# Editing a minibinder against a Frankia CATRA-associated protein

The target is the CATRA-Associated Small Protein domain-containing protein from Frankia.

Target sequence: MHFGGGMIDEQIREEALDVLHSALDWETTPGIWSRVSRTLQSLQLAVDAEDSGAVKELTRVLEDLRLDSGRGNDAGKDSGTKATGVVRERLTDTIHKLGK

Starting binder sequence: SLSPEEERRAAQYELIEEFDAMWDRYFNQAKEVPDPEIQRQIADLLLRLMDDFFDALDESVAEGEETMEEYRRRFEALMERARQ

Co-folded model of the target and the binder:
């Protein structure tokens, strides 16, 4: 649509939402979850500023963290956990913020 | 009792908790900075801290600690500018 509502590029928004929804199912280490949580704080600011370039870059940071969680030395075979507590809340808040 | 590897991992997790607290402190301070250029510089520095901290922590807890201390000095300099 062509109205000024939603200043973030639609394709960039959709890509970010895809990664965020997938992150609800990631199983990884406390170090990775810390990096995810901090990246989400920056992502929320980028969304508030309607900065599509920053949203795109921060989405890529999250995608890279998914790849790292599959390889981590800390992970061992089955040691990761899903997001809980503050991290899970931040994920769902970010999804909601982008879906508006 | 913990093995040496388990003790190192526990120390890493404790340092990550300190990193999280440092991040939260400067992130919350950045939200209150009225000068948008300084606010942006703090936000950029936070992302660089995260990248450098976790790279340093992969080498050792001591390198992680050194990285946090170096960035603390940078953040405090930016915050001093913000007060002027």
């Amino acid at each position: 649509m062509h109205f000024g509502g939603g200043m973030i590029d639609e394709q960039i928004r959709e890509e970010a939402l895809d990664v965020l929804h997938s992150a609800l199912d990631w199983e990884t280490t406390p170090g990775i979850w810390s990096r995810v949580s901090r990246t989400l704080q920056s992502l929320q600011l980028a969304v508030d500023a309607e900065d599509s370039g920053a949203v795109k870059e921060l989405t890529r940071v999250l995608e890279d963290l998914r790849l790292d969680s599959g390889r981590g030395n800390d992970a061992g075979k089955d040691s990761g956990t899903k997001a809980t507590g503050v991290v899970r809340e931040r994920l769902t808040d970010t999804i909601h913020k982008l879906g508006k | 009792s913990l093995s040496p590897e388990e003790e190192r991992r526990a120390a890493q997790y404790e340092l990550i908790e300190e990193f999280d607290a440092m991040w939260d402190r400067y992130f919350n301070q950045a939200k209150e900075v009225p000068d948008p250029e300084i606010q942006r510089q703090i936000a950029d520095l936070l992302l660089r801290l995260m990248d450098d901290f976790f790279d340093a922590l992969d080498e050792s807890v001591a390198e992680g600690e050194e990285t946090m201390e170096e960035y603390r000095r940078r953040f405090e300099a930016l915050m001093e500018r913000a007060r002027q």

All structures and binding effects described here are computed predictions, not measurements.

## 1. F27Y and F54Y

The first variant, F27Y with F54Y, was inferior to the starting design by the score. Binder F27, on helix 1, had packed against target Q41 and L45, and F54, on helix 2, against target G31 and R35. With tyrosines there, no reliable pose emerged, perhaps because an added hydroxyl was hard to accommodate.

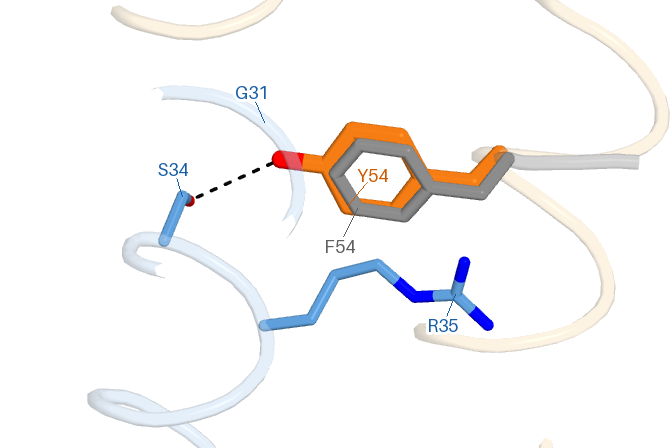
F54Y near target G31, S34 and R35, with the old side chain gray, the new one orange and target residues blue. In every panel, a dashed line is a polar contact in that particular model; the text goes by what most predictions agree on, which may be fewer bonds.

## 2. F27T and L47S

F27T with L47S also proved inferior by the score. The binder's F27 had rested on target Q41 and L45, and its L47 on target L58. Small polar replacements probably left too little hydrophobic surface, and the binder could not be placed confidently.

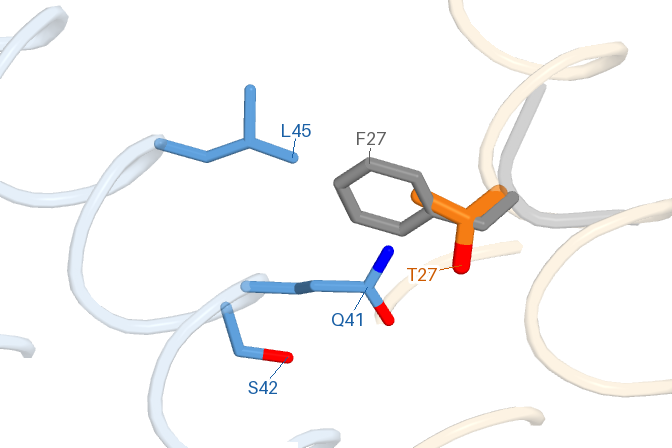
F27T beside target Q41, S42 and L45, with the variant overlaid on the earlier design's pose.

## 3. F19Y and A43F

By the score, F19Y with A43F was superior and became the best design so far. Binder position 19 only grazed target S34 and R38 with either ring. A43 had made no lasting contact, whereas F43 reached target L45. That hydrophobic pairing may have helped, though neither edit was tested alone.

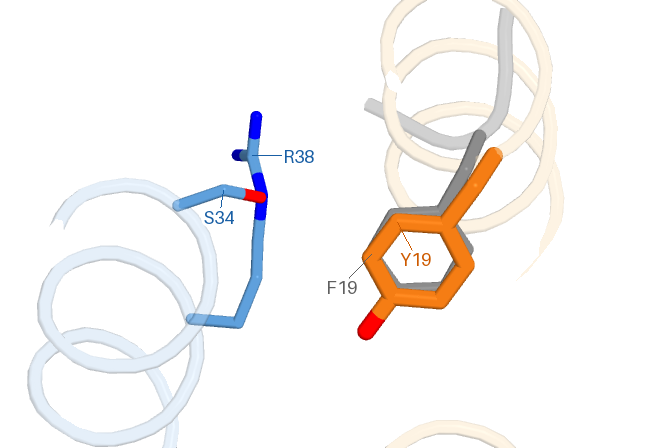
F19Y near target S34 and R38.

## 4. R9K and L47I

Combining R9K and L47I gave a far inferior score. Binder R9 had lain against the like-charged target K77, and L47 against target L58. Lysine keeps the charge, while isoleucine branches closer to the backbone and may fit differently. No dependable pose remained to check this.

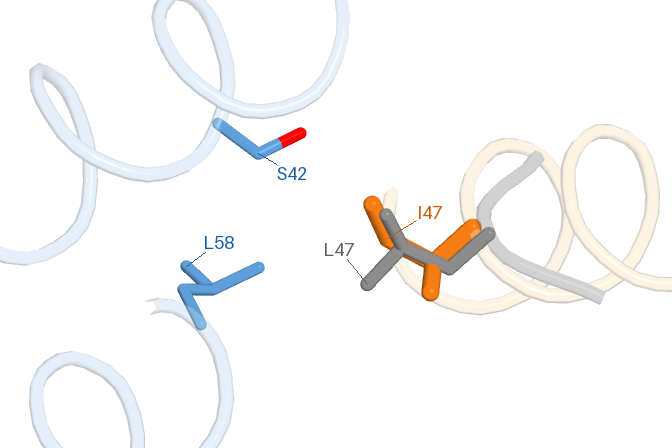
L47I near target S42 and L58.

## 5. E5N and L47T

E5N plus L47T was far inferior by the score, and its placement was uncertain. Binder E5 had no consistent target contact, so suspicion falls on replacing the leucine that touched target L58 with a smaller, more polar threonine.

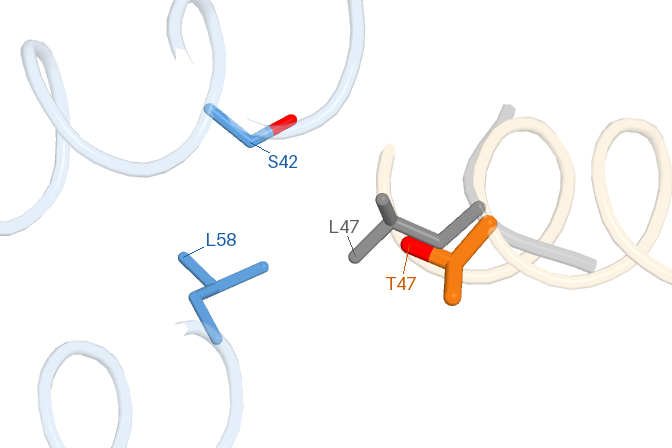
L47T near target S42 and L58.

## 6. E17A and Y19F

With E17A and Y19F, the score was essentially unchanged, and neither edit was kept. Binder position 17 stayed clear of the target. F19 packed on target R38, which the tyrosine had only brushed, and binder R9 gained a salt bridge to target D78. These additions brought no clear predicted benefit.

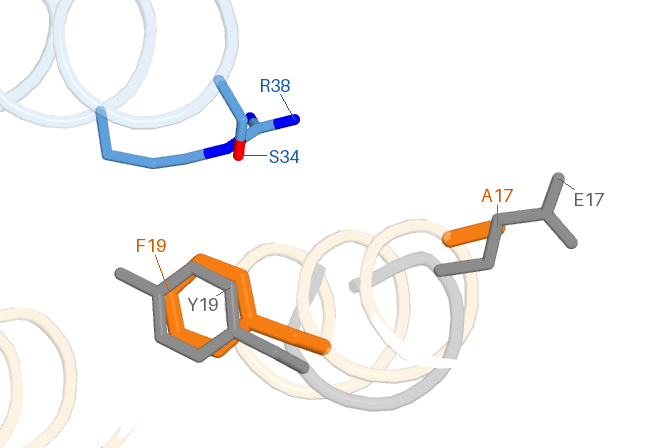
Y19F and E17A, with target S34 and R38.

## 7. R9T and R40F

The variant carrying R9T and R40F was far inferior by the score and had no trustworthy pose. R9T removed a binder charge beside target K77, which might seem helpful. But binder R40 had formed a salt bridge with target D51, a bond phenylalanine cannot make.

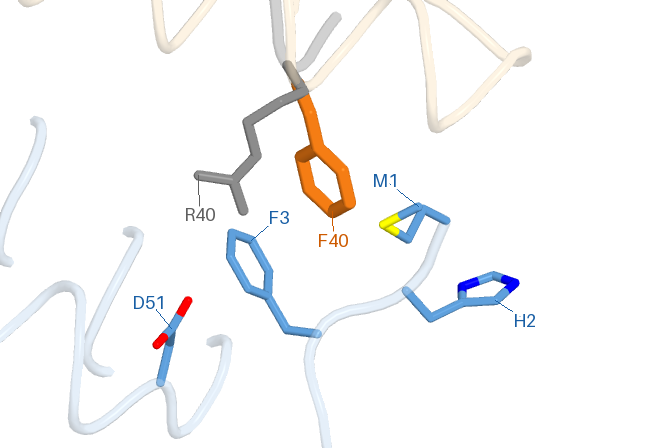
R40F near target M1, H2, F3 and D51.

## 8. W23Y and Y26R

W23Y with Y26R was superior by the score, and both edits joined the best design so far. On binder helix 1, W23 had packed on target R38 and hydrogen-bonded to target Q41. Y23 kept only the packing, and position 26 had no steady contact before or after.

Binder D24 gained a hydrogen bond to target Q41 and a salt bridge to target R90, and Y19 settled against R38. Binder D20 and L47 lost their packing on target R38 and L58, respectively. The smaller ring may have let the helix seat differently, but R26 could also have contributed.

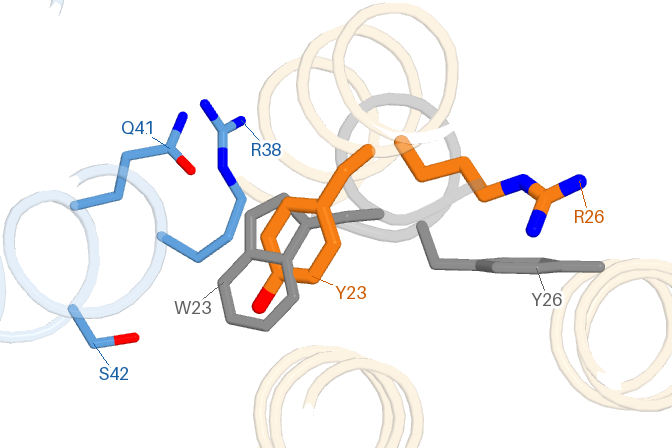
W23Y and Y26R, with target R38, Q41 and S42.

## 9. Y13E and Y23W

Y13E with Y23W came out far inferior by the score. Binder Y13 had packed on target P30 and hydrogen-bonded to target D78, while Y23 lay on target R38. Glutamate lacks a ring to cover proline and could repel D78, though the pose was too uncertain to tell.

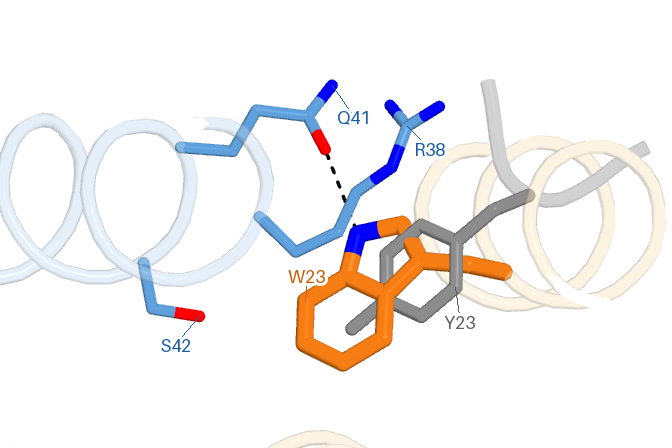
Y23W near target R38, Q41 and S42.

## 10. Y19F and F43A

Y19F and F43A, which reversed variant 3, were superior by the score and gave the new best design so far. Binder F19 still packed on target R38, while A43 only skimmed target S42 and L45, giving up the phenylalanine's packing on L45. Binder D20, Y23 and F27 gained packing on target R38, Q41 and S42, respectively. With Y23 and R26 present, less bulk may have let helix 1 sit closer.

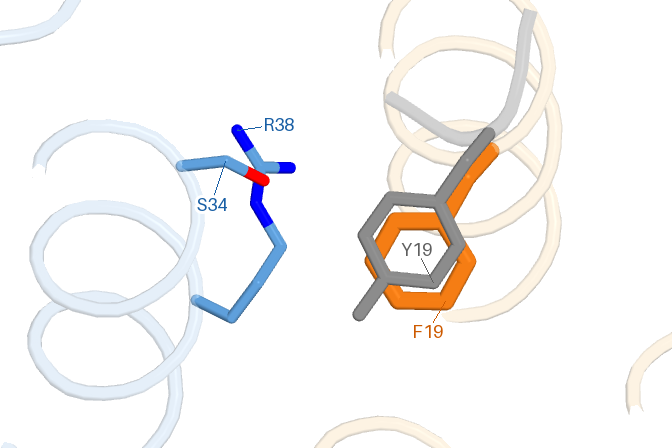
Y19F near target S34 and R38.

## 11. D20Q and R40V

By the score, D20Q with R40V was far inferior. Binder Q20 kept the hydrogen bond to target S34 and the packing on R38, but lost the aspartate's salt bridge to that arginine. V40 grazed target A49, D51 and A54, where R40 now had no steady contact. Binder D51 gained a salt bridge to target R35, yet binder Y13, F19 and Y23 each lost packing. The missing charge at position 20 is a plausible cause.

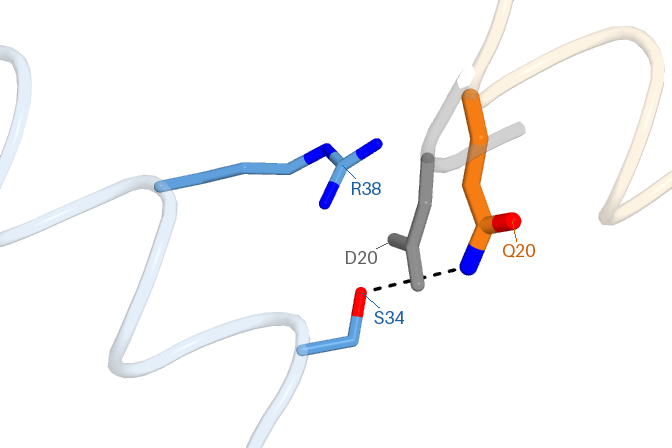
D20Q beside target S34 and R38.

## 12. Y13F and Y23F

Y13F together with Y23F was far inferior by the score, with no convincing pose. The binder's tyrosines had packed on target P30 (Y13) and on target R38 and Q41 (Y23). Both rings remained, so at least one hydroxyl seems to matter, although the contacts do not show why.

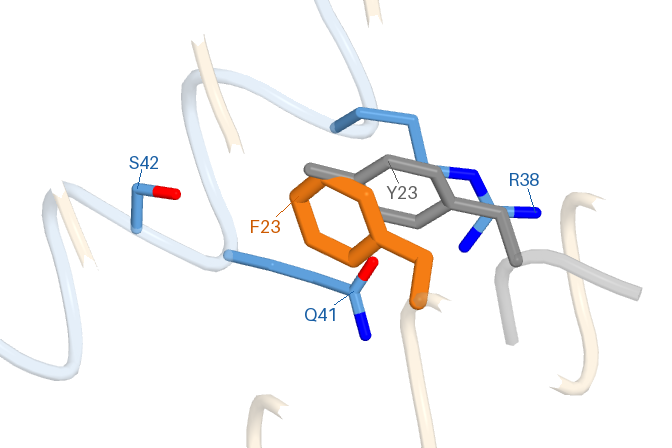
Y23F near target R38, Q41 and S42.

## 13. Y13H and L47I

Pairing Y13H with L47I yielded a far inferior score and left the binding mode unresolved. Binder Y13 had covered target P30, and L47 by now rested on target S42. Histidine's smaller ring or isoleucine's different shape could have spoiled the fit.

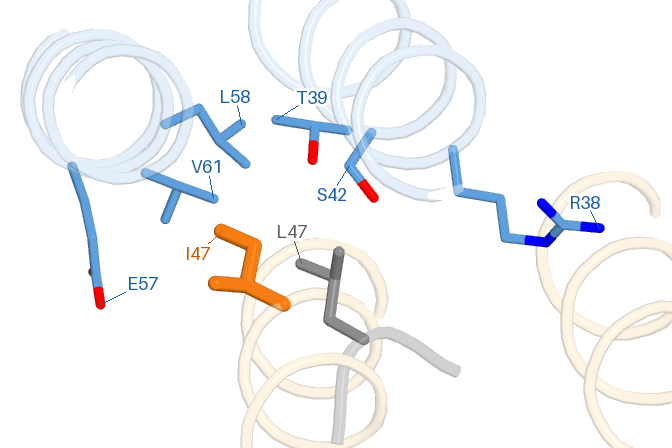
L47I among target R38, T39, S42, E57, L58 and V61.

## 14. D51E and F54D

D51E with F54D was far inferior by the score and could not be positioned reliably. Binder D51 had only brushed target R35, but F54 had spread across target G31, S34 and R35. Glycine leaves a flat spot suited to a ring, which aspartate probably could not cover, even with an opposite charge nearby.

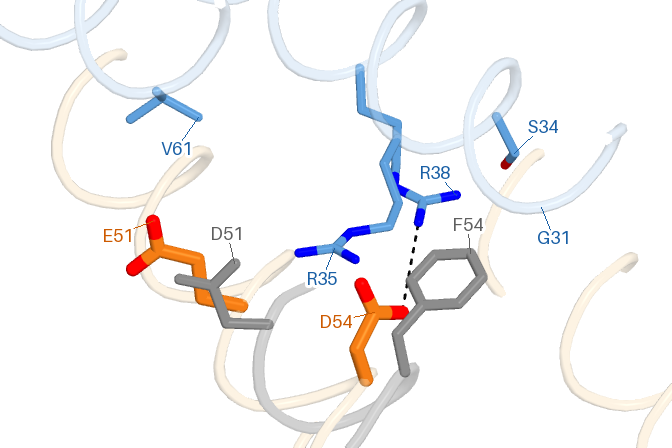
F54D and D51E, with target G31, S34, R35, R38 and V61.

## 15. Y23N and A43M

The score for Y23N with A43M was far inferior. Binder N23 held on to target R38 but not Q41, while M43 packed on target L45, which alanine had only skimmed. Binder D20 shifted its packing from target R38 to S34, F19 lost R38, and F27 lost S42. The extra contact on helix 2 apparently could not offset the losses along helix 1.

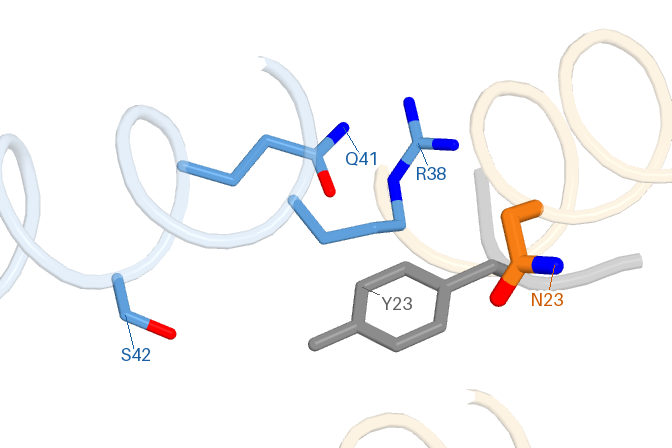
Y23N near target R38, Q41 and S42.

## 16. F19T and Y23Q

F19T plus Y23Q was inferior by the score. Binder T19 lost the phenylalanine's contact with target R38, and Q23 kept R38 but lost Q41. Binder F27 and L47 picked up R38, with L47 also reaching target T39, while binder D20 and Q39 lost packing on target R38 and L45, respectively. The arginine's long side chain seems better served by the original rings.

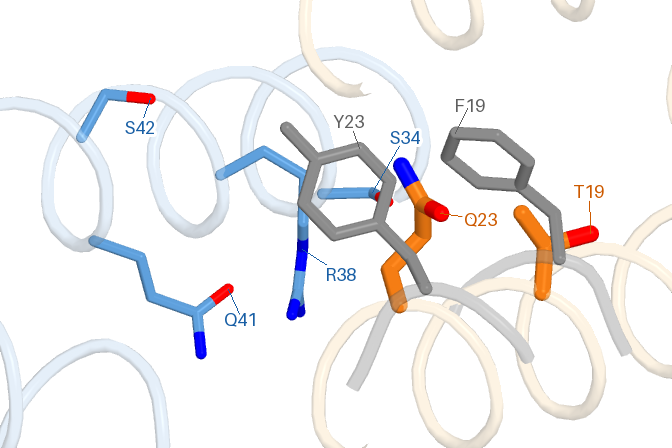
Y23Q and F19T, with target S34, R38, Q41 and S42.

## 17. Y23W and Q41E

Editing the binder with Y23W and Q41E made it far inferior by the score. Its position 41 had no lasting target contact either way. W23 packed on target R38 but not target Q41. Binder D24 lost its salt bridge to target R90, and binder F27 and Q39 lost packing on target S42 and L45, respectively. This suggests tyrosine fits better than tryptophan, though the added charge may also have mattered.

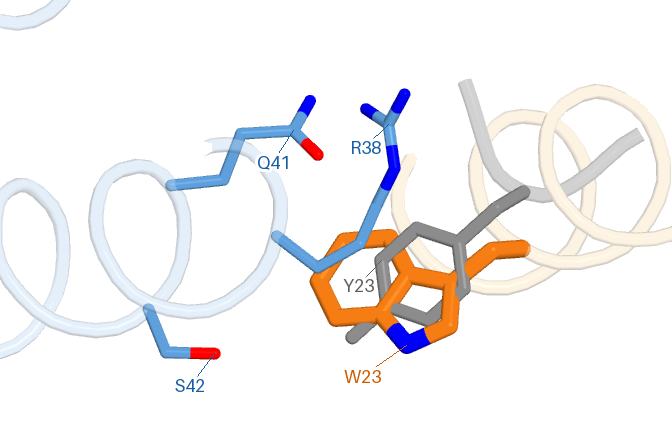
Y23W beside target R38, Q41 and S42.

## 18. F27I and F54Y

F27I with F54Y was far inferior by the score. Binder F27 had spanned target Q41, S42 and L45, but I27 reached only Q41. Y54 kept target R35 while losing G31 and S34. Binder Y23 and L47 also slipped off target Q41 and S42, respectively. Phenylalanine appears to suit both sites better.

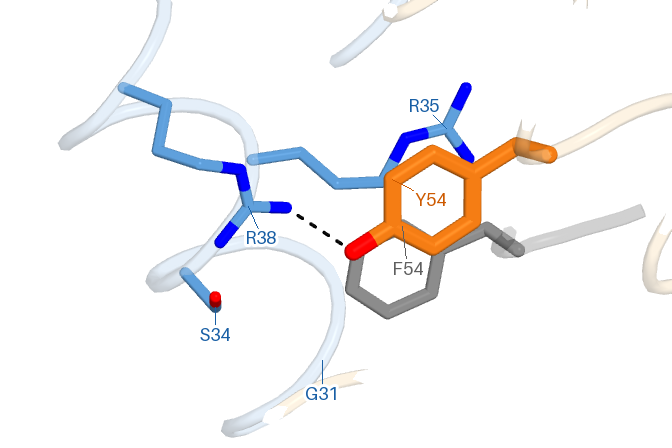
F54Y near target G31, S34, R35 and R38.

## What this target wants from a binder

The best design overall came from variant 10. It differed from the start only by W23Y and Y26R, yet was far superior by the score, with a confidently predicted interface.

Final binder sequence: SLSPEEERRAAQYELIEEFDAMYDRRFNQAKEVPDPEIQRQIADLLLRLMDDFFDALDESVAEGEETMEEYRRRFEALMERARQ

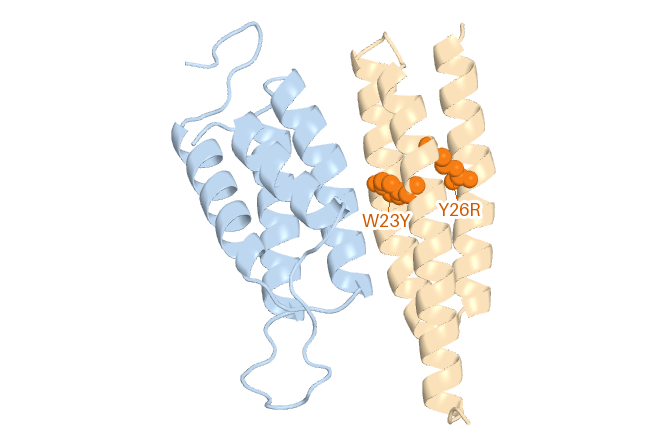
The final complex, with the target pale blue, the binder pale orange and side chains that differ from the start as orange spheres.

The predictions favor aromatic rings and acidic side chains along binder helix 1. Tyrosine at 13 covers target P30, phenylalanine at 19 lies on R38, tyrosine at 23 spans R38 and Q41, and phenylalanine at 27 covers Q41, S42 and L45. Aspartates at 20 and 24 both pair with target R38. D20 also hydrogen-bonds to S34, while D24 reaches Q41 and R90.

On helix 2, they favor mostly nonpolar packing: leucine at 47 on target S42, methionine at 50 on R35 and R38, and phenylalanine at 54 on G31, S34 and R35. Binder Q39 adds contact with target L45, and a small alanine suffices at 43.

The predictions argue against neutralizing D20, replacing either interface tyrosine, swapping L47 for a β-branched or polar residue, and shrinking or adding hydroxyls to F27 and F54. Because edits came in pairs, these preferences at individual positions remain inferences.